# Tuning a nanobody against a Microbulbifer Xre-like domain

The target is an antitoxin Xre-like helix-turn-helix domain-containing protein from an unclassified Microbulbifer, possibly just one domain of it. The site is a largely helical surface, together with the loop near the N-terminus. The binder is a 119-residue nanobody.

Target sequence: MAIPAHAPQVSEDQVLLEAVLNTADHLGFKKKELSEIIHLDERTLRRRSGLAPQSAEGQLALLLVRAYRSAFVLMGGEEGARTWFATANRAL

Starting nanobody: QVQLVESGGGLVQAGGSLRLSCAASGSFFGLATLGWYRQAPGKQRELVATIKSRSKIEYADSVKGRFTISRDNAKNTVYLQMNSLKPEDTAVYYCRHKTYDYNRAADYWGQGTQVTVSS

Backbone model:
Amino acid sequence: MAIPAHAPQVSEDQVLLEAVLNTADHLGFKKKELSEIIHLDERTLRRRSGLAPQSAEGQLALLLVRAYRSAFVLMGGEEGARTWFATANRAL
Amino acid sequence: QVQLVESGGGLVQAGGSLRLSCAASGSFFGLATLGWYRQAPGKQRELVATIKSRSKIEYADSVKGRFTISRDNAKNTVYLQMNSLKPEDTAVYYCRHKTYDYNRAADYWGQGTQVTVSS
Repeated sequence: MAIPAHAPQVSEDQVLLEAVLNTADHLGFKKKELSEIIHLDERTLRRRSGLAPQSAEGQLALLLVRAYRSAFVLMGGEEGARTWFATANRAL
Repeated sequence: QVQLVESGGGLVQAGGSLRLSCAASGSFFGLATLGWYRQAPGKQRELVATIKSRSKIEYADSVKGRFTISRDNAKNTVYLQMNSLKPEDTAVYYCRHKTYDYNRAADYWGQGTQVTVSS
């Protein structure tokens, strides 16, 4: 992993928030569904600039990101992962 | 780990067009915030465009209306369509892939592709 000497610094909290939002969008989750998964109300989620990995909400976000990663690999891509999450969610 | 390879650069006359491509190797393309940056000689690297999700796109003011970023998650590729090119657009263009890898933030950069716009 290489980081150019003059590249912008990254905020850990900001990157996690972006990753979970990207994940939700690719899976087709509405904001309400994401809010329920990570235990963070929609208003707060919309206003946040970051999500600390060590927080309760951050740990739930990490679990979702990791679950998506696994589903992506196991189900052969984004569409397979989306279908799996839709099916798993309804069966539970 | 992610490797990024830019292509599509070259020499073009002012007013012309180029399409840059950035192919990513790796399994986690959909998690990433993707972007294009550029660096002209003697200047700092600057943001050109980012795409966070399908609809969350940002452009530098200097390229709005002329450049279009897009992504193809099936091909693990991000594109930059550059129209109405100006000599001021001359720079090395870098692809950036910002993601959360394992238990930490990760920030990947390509090696760059030269774009030269002649007057």

Numbering runs sequentially along each chain rather than following an antibody scheme. Every structure here is a model, and every verdict on binding is a prediction drawn from it, not a measurement. Each variant is built on, and compared with, the best design so far, called the incumbent.

## 1. R54Q and Y100Q

Relative to the starting design, R54Q with Y100Q makes the predicted interaction much weaker. In the incumbent, CDR3's Tyr100 hydrogen-bonds to target Glu12 and lies against Val15, Leu16, Pro53 and Leu62, while CDR2's Arg54 sits near the like-charged target Arg82.

The variant has no reliable modelled pose. Glutamine is probably a poor substitute for a ring on that hydrophobic patch, though this pair cannot separate the two changes. Both are dropped.

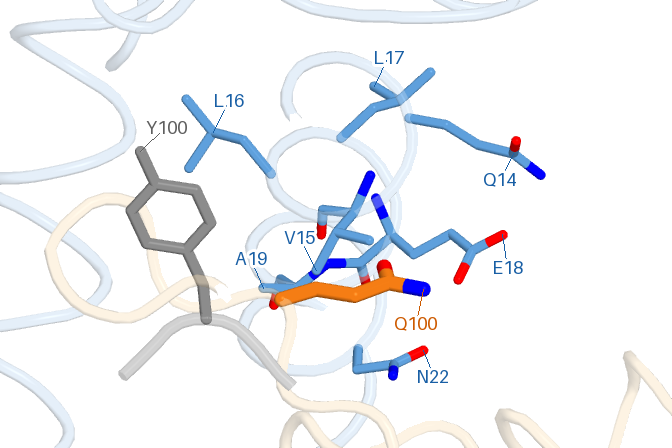
Y100Q laid onto the earlier design's pose near target Val15, Leu16 and Ala19, with the old side chain gray, the new one orange and target residues blue. Throughout, dashed lines are the polar contacts of just the one model drawn; some don't hold up in repeat predictions, and the text doesn't count them.

## 2. S27W and D107I

With S27W and D107I engineered in, the target is predicted to find an essentially unchanged partner. Ser27 in CDR1 has no lasting contact, whereas tryptophan reaches target Arg69 and Phe72. In CDR3, Ile107 rests on target Val10 as the aspartate does. The added packing brings no evident benefit, and the incumbent stays.

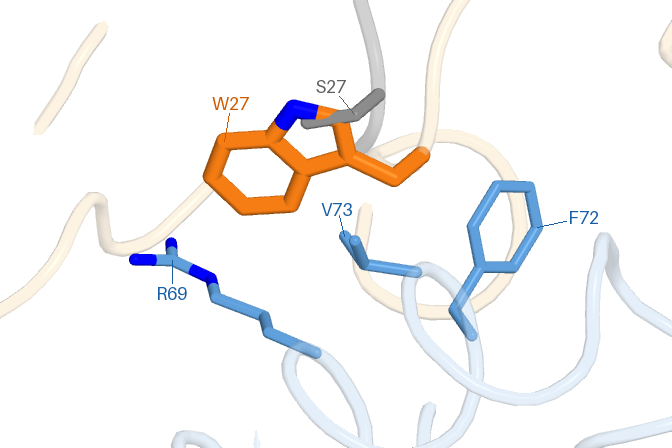
S27W beside target Arg69, Phe72 and Val73.

## 3. N103Y

The N103Y variant performs on par with the incumbent in the prediction. CDR3's Asn103 hydrogen-bonds to target Arg66, while tyrosine only grazes target Glu12. The binder also loses its Thr33 hydrogen bond to target Glu18 and its Asp101 salt bridge to target Arg69, but gains packing on target Pro8 and Arg66. These may offset each other, and the change is not kept.

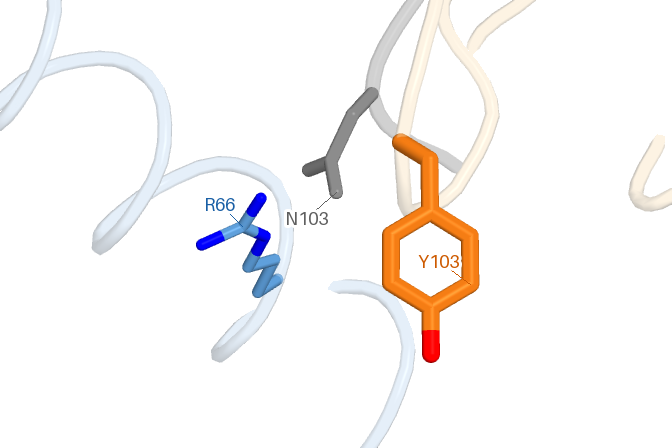
N103Y with target Arg66.

## 4. T99R and R104Y

Carrying T99R and R104Y, the modelled complex appears less stable than the incumbent. Both CDR3 positions are marginal beforehand, with Thr99 brushing target Val15 and Arg104 brushing target Met1 and Glu12. The variant cannot be placed with confidence, so contacts do not explain the loss. Neither change goes forward.

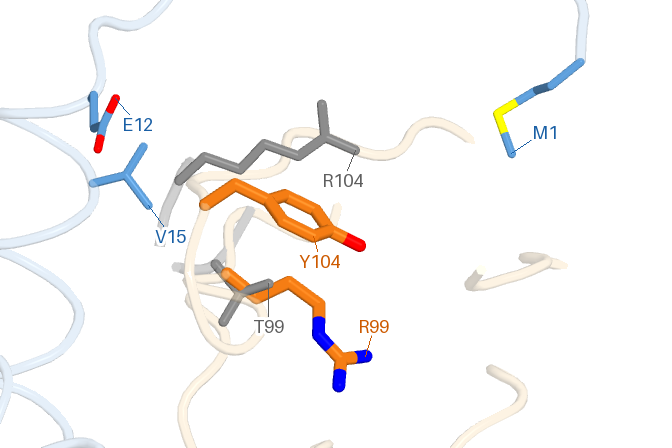
T99R and R104Y near target Met1, Glu12 and Val15.

## 5. G30I and K52R

The predicted grip of the G30I/K52R variant tightens. In CDR1, Ile30 keeps glycine's backbone hydrogen bond to target His26 and adds side-chain packing on His26 and Phe72. In CDR2, Lys52 offers only a backbone hydrogen bond to target Asn22. Arginine lies along target Glu18, Leu21 and Asn22, hydrogen-bonds to Asn22 and forms a salt bridge with Asp25.

Both changes plausibly help, one covering aromatic surface and the other pairing with an acid, even though framework Asn73 loses its hydrogen bond to target Glu78. The pair becomes the incumbent.

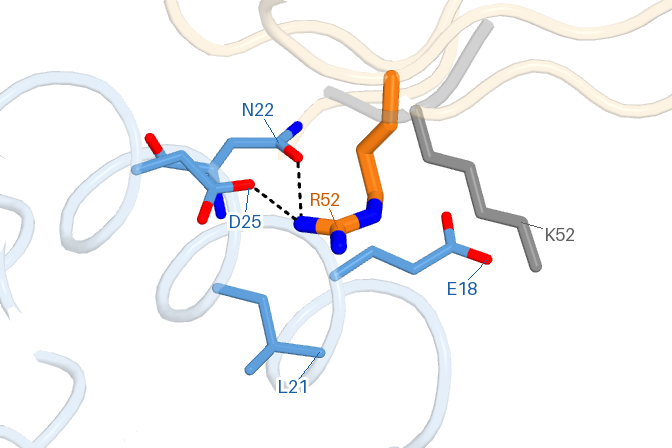
K52R among target Glu18, Leu21, Asn22 and Asp25.

## 6. D101A

Relative to the incumbent, D101A makes the predicted interaction neither stronger nor weaker. Alanine removes the CDR3 salt bridge to target Arg69, while binder Arg52 picks up a hydrogen bond to the backbone of target Leu21. The bridge seems dispensable, perhaps because water competes for both charges. Asp101 stays.

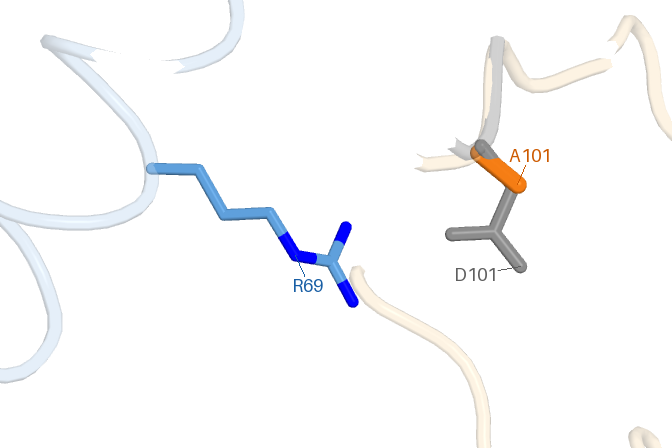
D101A with target Arg69.

## 7. T33R and S53A

Given T33R and S53A, the target is expected to find a looser partner. CDR1's Thr33 hydrogen-bonds to target Glu18 and Asn22, and CDR2's Ser53 to target Asp25. Arg33 instead makes a salt bridge with Glu18 and touches Val10, while Ala53 settles against Glu18 and Leu21.

The pose shifts, and binder Ile30 loses its hold on target His26. The new contacts apparently fail to repay the lost hydrogen bonds and packing, so both changes are discarded.

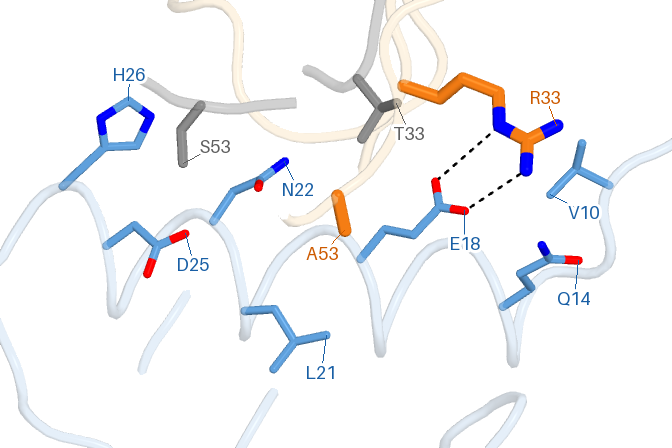
T33R and S53A near target Val10, Glu18, Leu21, Asn22 and Asp25.

## 8. Y100W

The Y100W variant is predicted to perform better than the incumbent. Tryptophan gives up tyrosine's hydrogen bond to target Glu12, yet still lies against Glu12, Val15, Leu16, Pro53 and Leu62. The larger ring probably covers this mostly nonpolar patch more fully, and that seems to matter more than the hydroxyl. As a lone change it earns the credit, and it is carried forward.

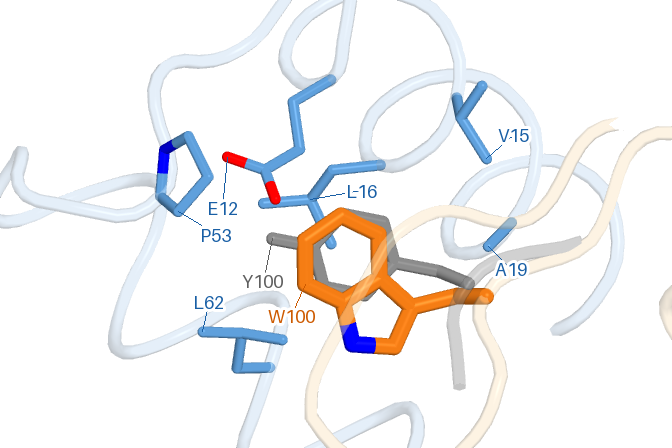
Y100W against target Glu12, Val15, Leu16, Pro53 and Leu62.

## 9. I30W and A105T

With I30W and A105T, the modelled complex appears less stable than the incumbent. Trp30 still meets target His26 and Phe72, but trades Glu78 for Tyr68, and its backbone hydrogen bond moves from His26 to Asn22. In CDR3, Thr105 touches target Glu12 and Val15 as alanine does.

The binder repositions, and its Leu31 and Arg52 lose contacts with target Asn22. Tryptophan may be too bulky here, although threonine could contribute. The incumbent stands.

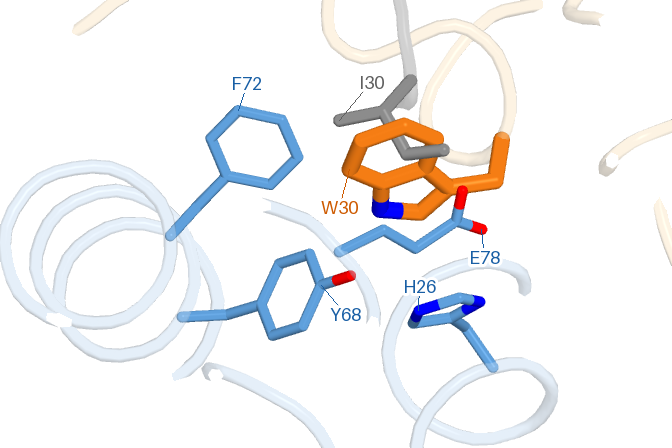
I30W among target His26, Tyr68, Phe72 and Glu78.

## 10. A32Y and R96L

The predicted grip of the A32Y/R96L variant loosens sharply. CDR1's Ala32 only skims target Asn22, and tyrosine adds little beyond a light touch on Glu18. CDR3's Arg96 brushes target Pro8, Gln9 and Val10, which leucine does not steadily reach.

The pose moves, costing binder Ile30 its hydrogen bond to target His26 and its packing on Phe72. One possibility is that a ring at position 32 crowds the target helix. Both changes are rejected.

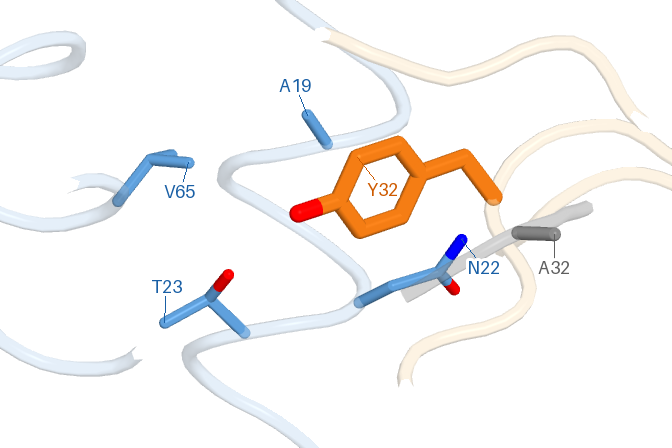
A32Y near target Ala19, Asn22, Thr23 and Val65.

## 11. R54G and Y102G

Together, R54G and Y102G leave the predicted interaction about as strong as the incumbent's. Position 54 makes no lasting contact with either residue. CDR3's Tyr102 only grazes target Arg66 and Arg69, and glycine still grazes Arg66. Neither large side chain seems to contribute much, and the incumbent is retained.

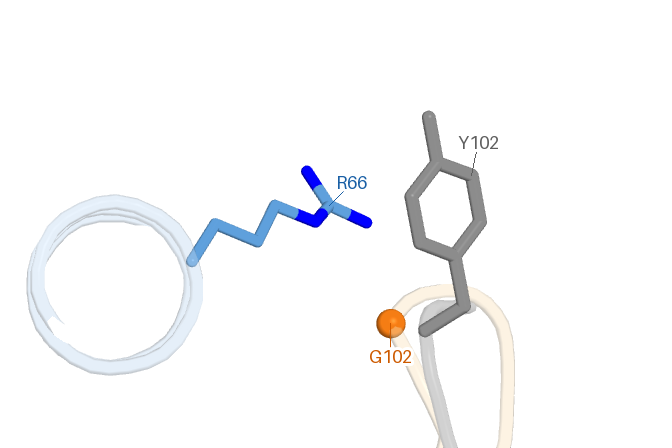
Y102G beside target Arg66.

## 12. S53H and R54N

If S53H and R54N are introduced, the target is expected to find much the same partner. Histidine replaces serine's hydrogen bond to target Asp25 with packing on Asp25 and His26, which looks like an even trade. Asn54, like arginine, stays clear of the target. Neither is adopted.

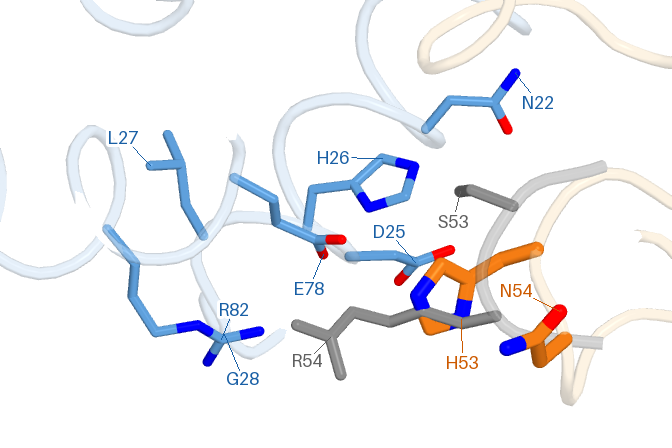
S53H and R54N near target Asp25, His26, Glu78 and Arg82.

## 13. N103F

In the model, the N103F variant performs on par with the incumbent. Phenylalanine cannot keep asparagine's hydrogen bond to target Arg66 and makes only glancing contact there. As with tyrosine earlier, the bond appears expendable and the ring adds no advantage. Asn103 remains.

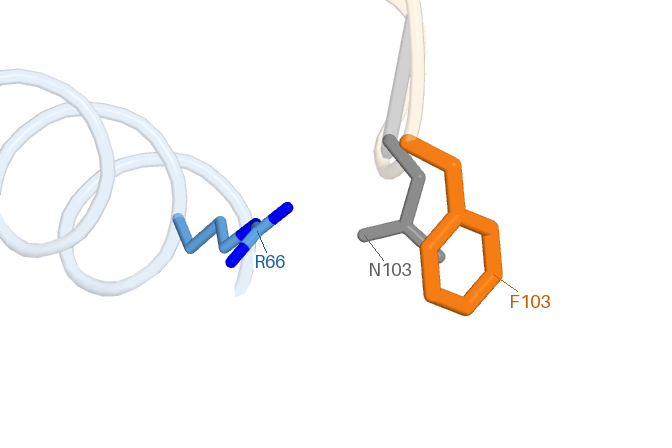
N103F with target Arg66.

## 14. R54Q

Carrying R54Q alone, the modelled complex appears as stable as the incumbent. Neither residue engages the target steadily, and binder Lys98 loses its packing on target Val10 at no clear cost. This points to Y100Q as the likely problem in the first variant, although the background now differs. The change is not kept.

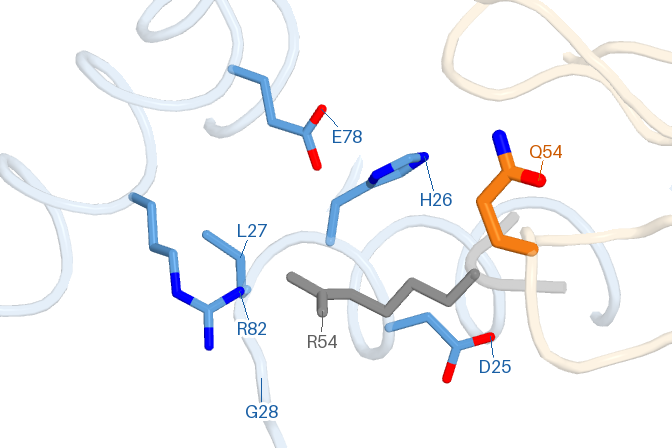
R54Q near target Asp25, Glu78 and Arg82.

## 15. K98R and A106G

The predicted grip of the K98R/A106G variant tightens. In CDR3, Arg98 keeps lysine's salt bridge with target Glu18 and its packing on Val10. Gly106 lightly touches target Val15, where alanine has no regular contact. Binder Arg52 gains a backbone hydrogen bond to target Asn22, while binder Asp107 leaves Val10.

These small differences do not clearly explain the gain. Arginine may pair better with the acid, or glycine may let the loop settle closer. Both enter the incumbent.

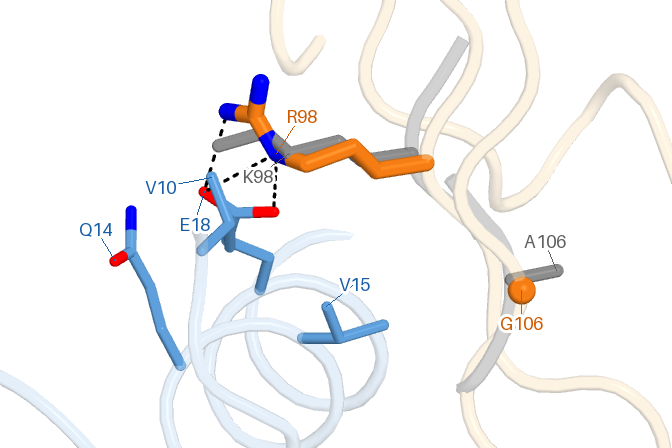
K98R and A106G near target Val10, Val15 and Glu18.

## 16. Y102G and A105P

Relative to the incumbent, Y102G with A105P makes the predicted interaction weaker. Tyr102 now makes a backbone hydrogen bond to target Arg66, which is lost with glycine. Pro105 contacts target Glu12 and Val15 as alanine does, but restricts the backbone and lacks an amide hydrogen.

Y102G was tolerated earlier alongside R54G, so proline is a suspect, though the lost bond may also matter. Neither change is kept.

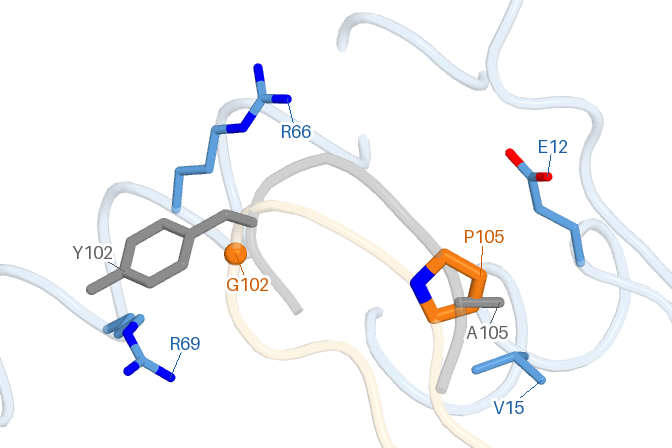
Y102G and A105P with target Glu12, Val15, Arg66 and Arg69.

## The resulting design

The best design is variant 15, carrying G30I, K52R, K98R, Y100W and A106G. It is predicted to bind far better than the start, with moderate confidence in the modelled interface.

Final nanobody: QVQLVESGGGLVQAGGSLRLSCAASGSFFILATLGWYRQAPGKQRELVATIRSRSKIEYADSVKGRFTISRDNAKNTVYLQMNSLKPEDTAVYYCRHRTWDYNRAGDYWGQGTQVTVSS

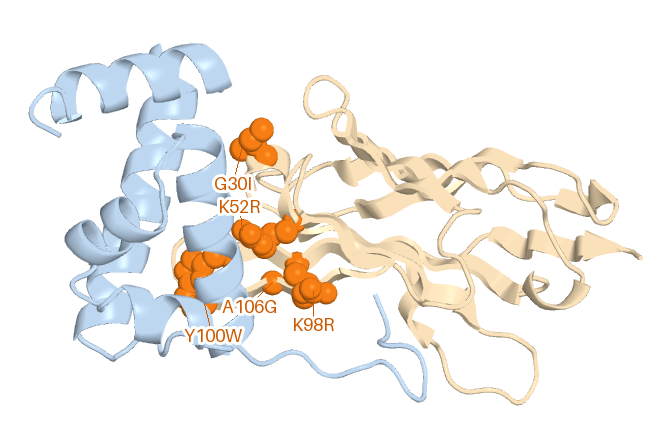
The whole final complex, with the target pale blue, the binder pale orange and side chains that differ from the start as orange spheres.

## What this target wants

The predictions favor a large aromatic at binder position 100, preferably tryptophan, over target Val15, Leu16, Pro53 and Leu62. They also favor a medium-sized hydrophobe such as Ile30 against target His26 and Phe72, with binder Phe28 and Leu31 packing on target Tyr68.

Along the target's Glu18, Asn22 and Asp25, the favored binder residues are long cations, Arg52 and Arg98, with Thr33 supplying hydrogen bonds. Ile30 arrived with Arg52, and Arg98 with Gly106, so their individual shares are unknown. Binder positions 27, 54, 101, 103 and 107 tolerate the substitutions tried without any predicted gain.

The predictions discourage glutamine at binder position 100, extra bulk at 30, 32 or 33, and replacing Ala105. The T99R/R104Y pair and R96L are also best left out. These warnings all come from paired changes, but a recurring sign of trouble is a shifted pose that breaks the backbone hydrogen bond from binder position 30 to target His26.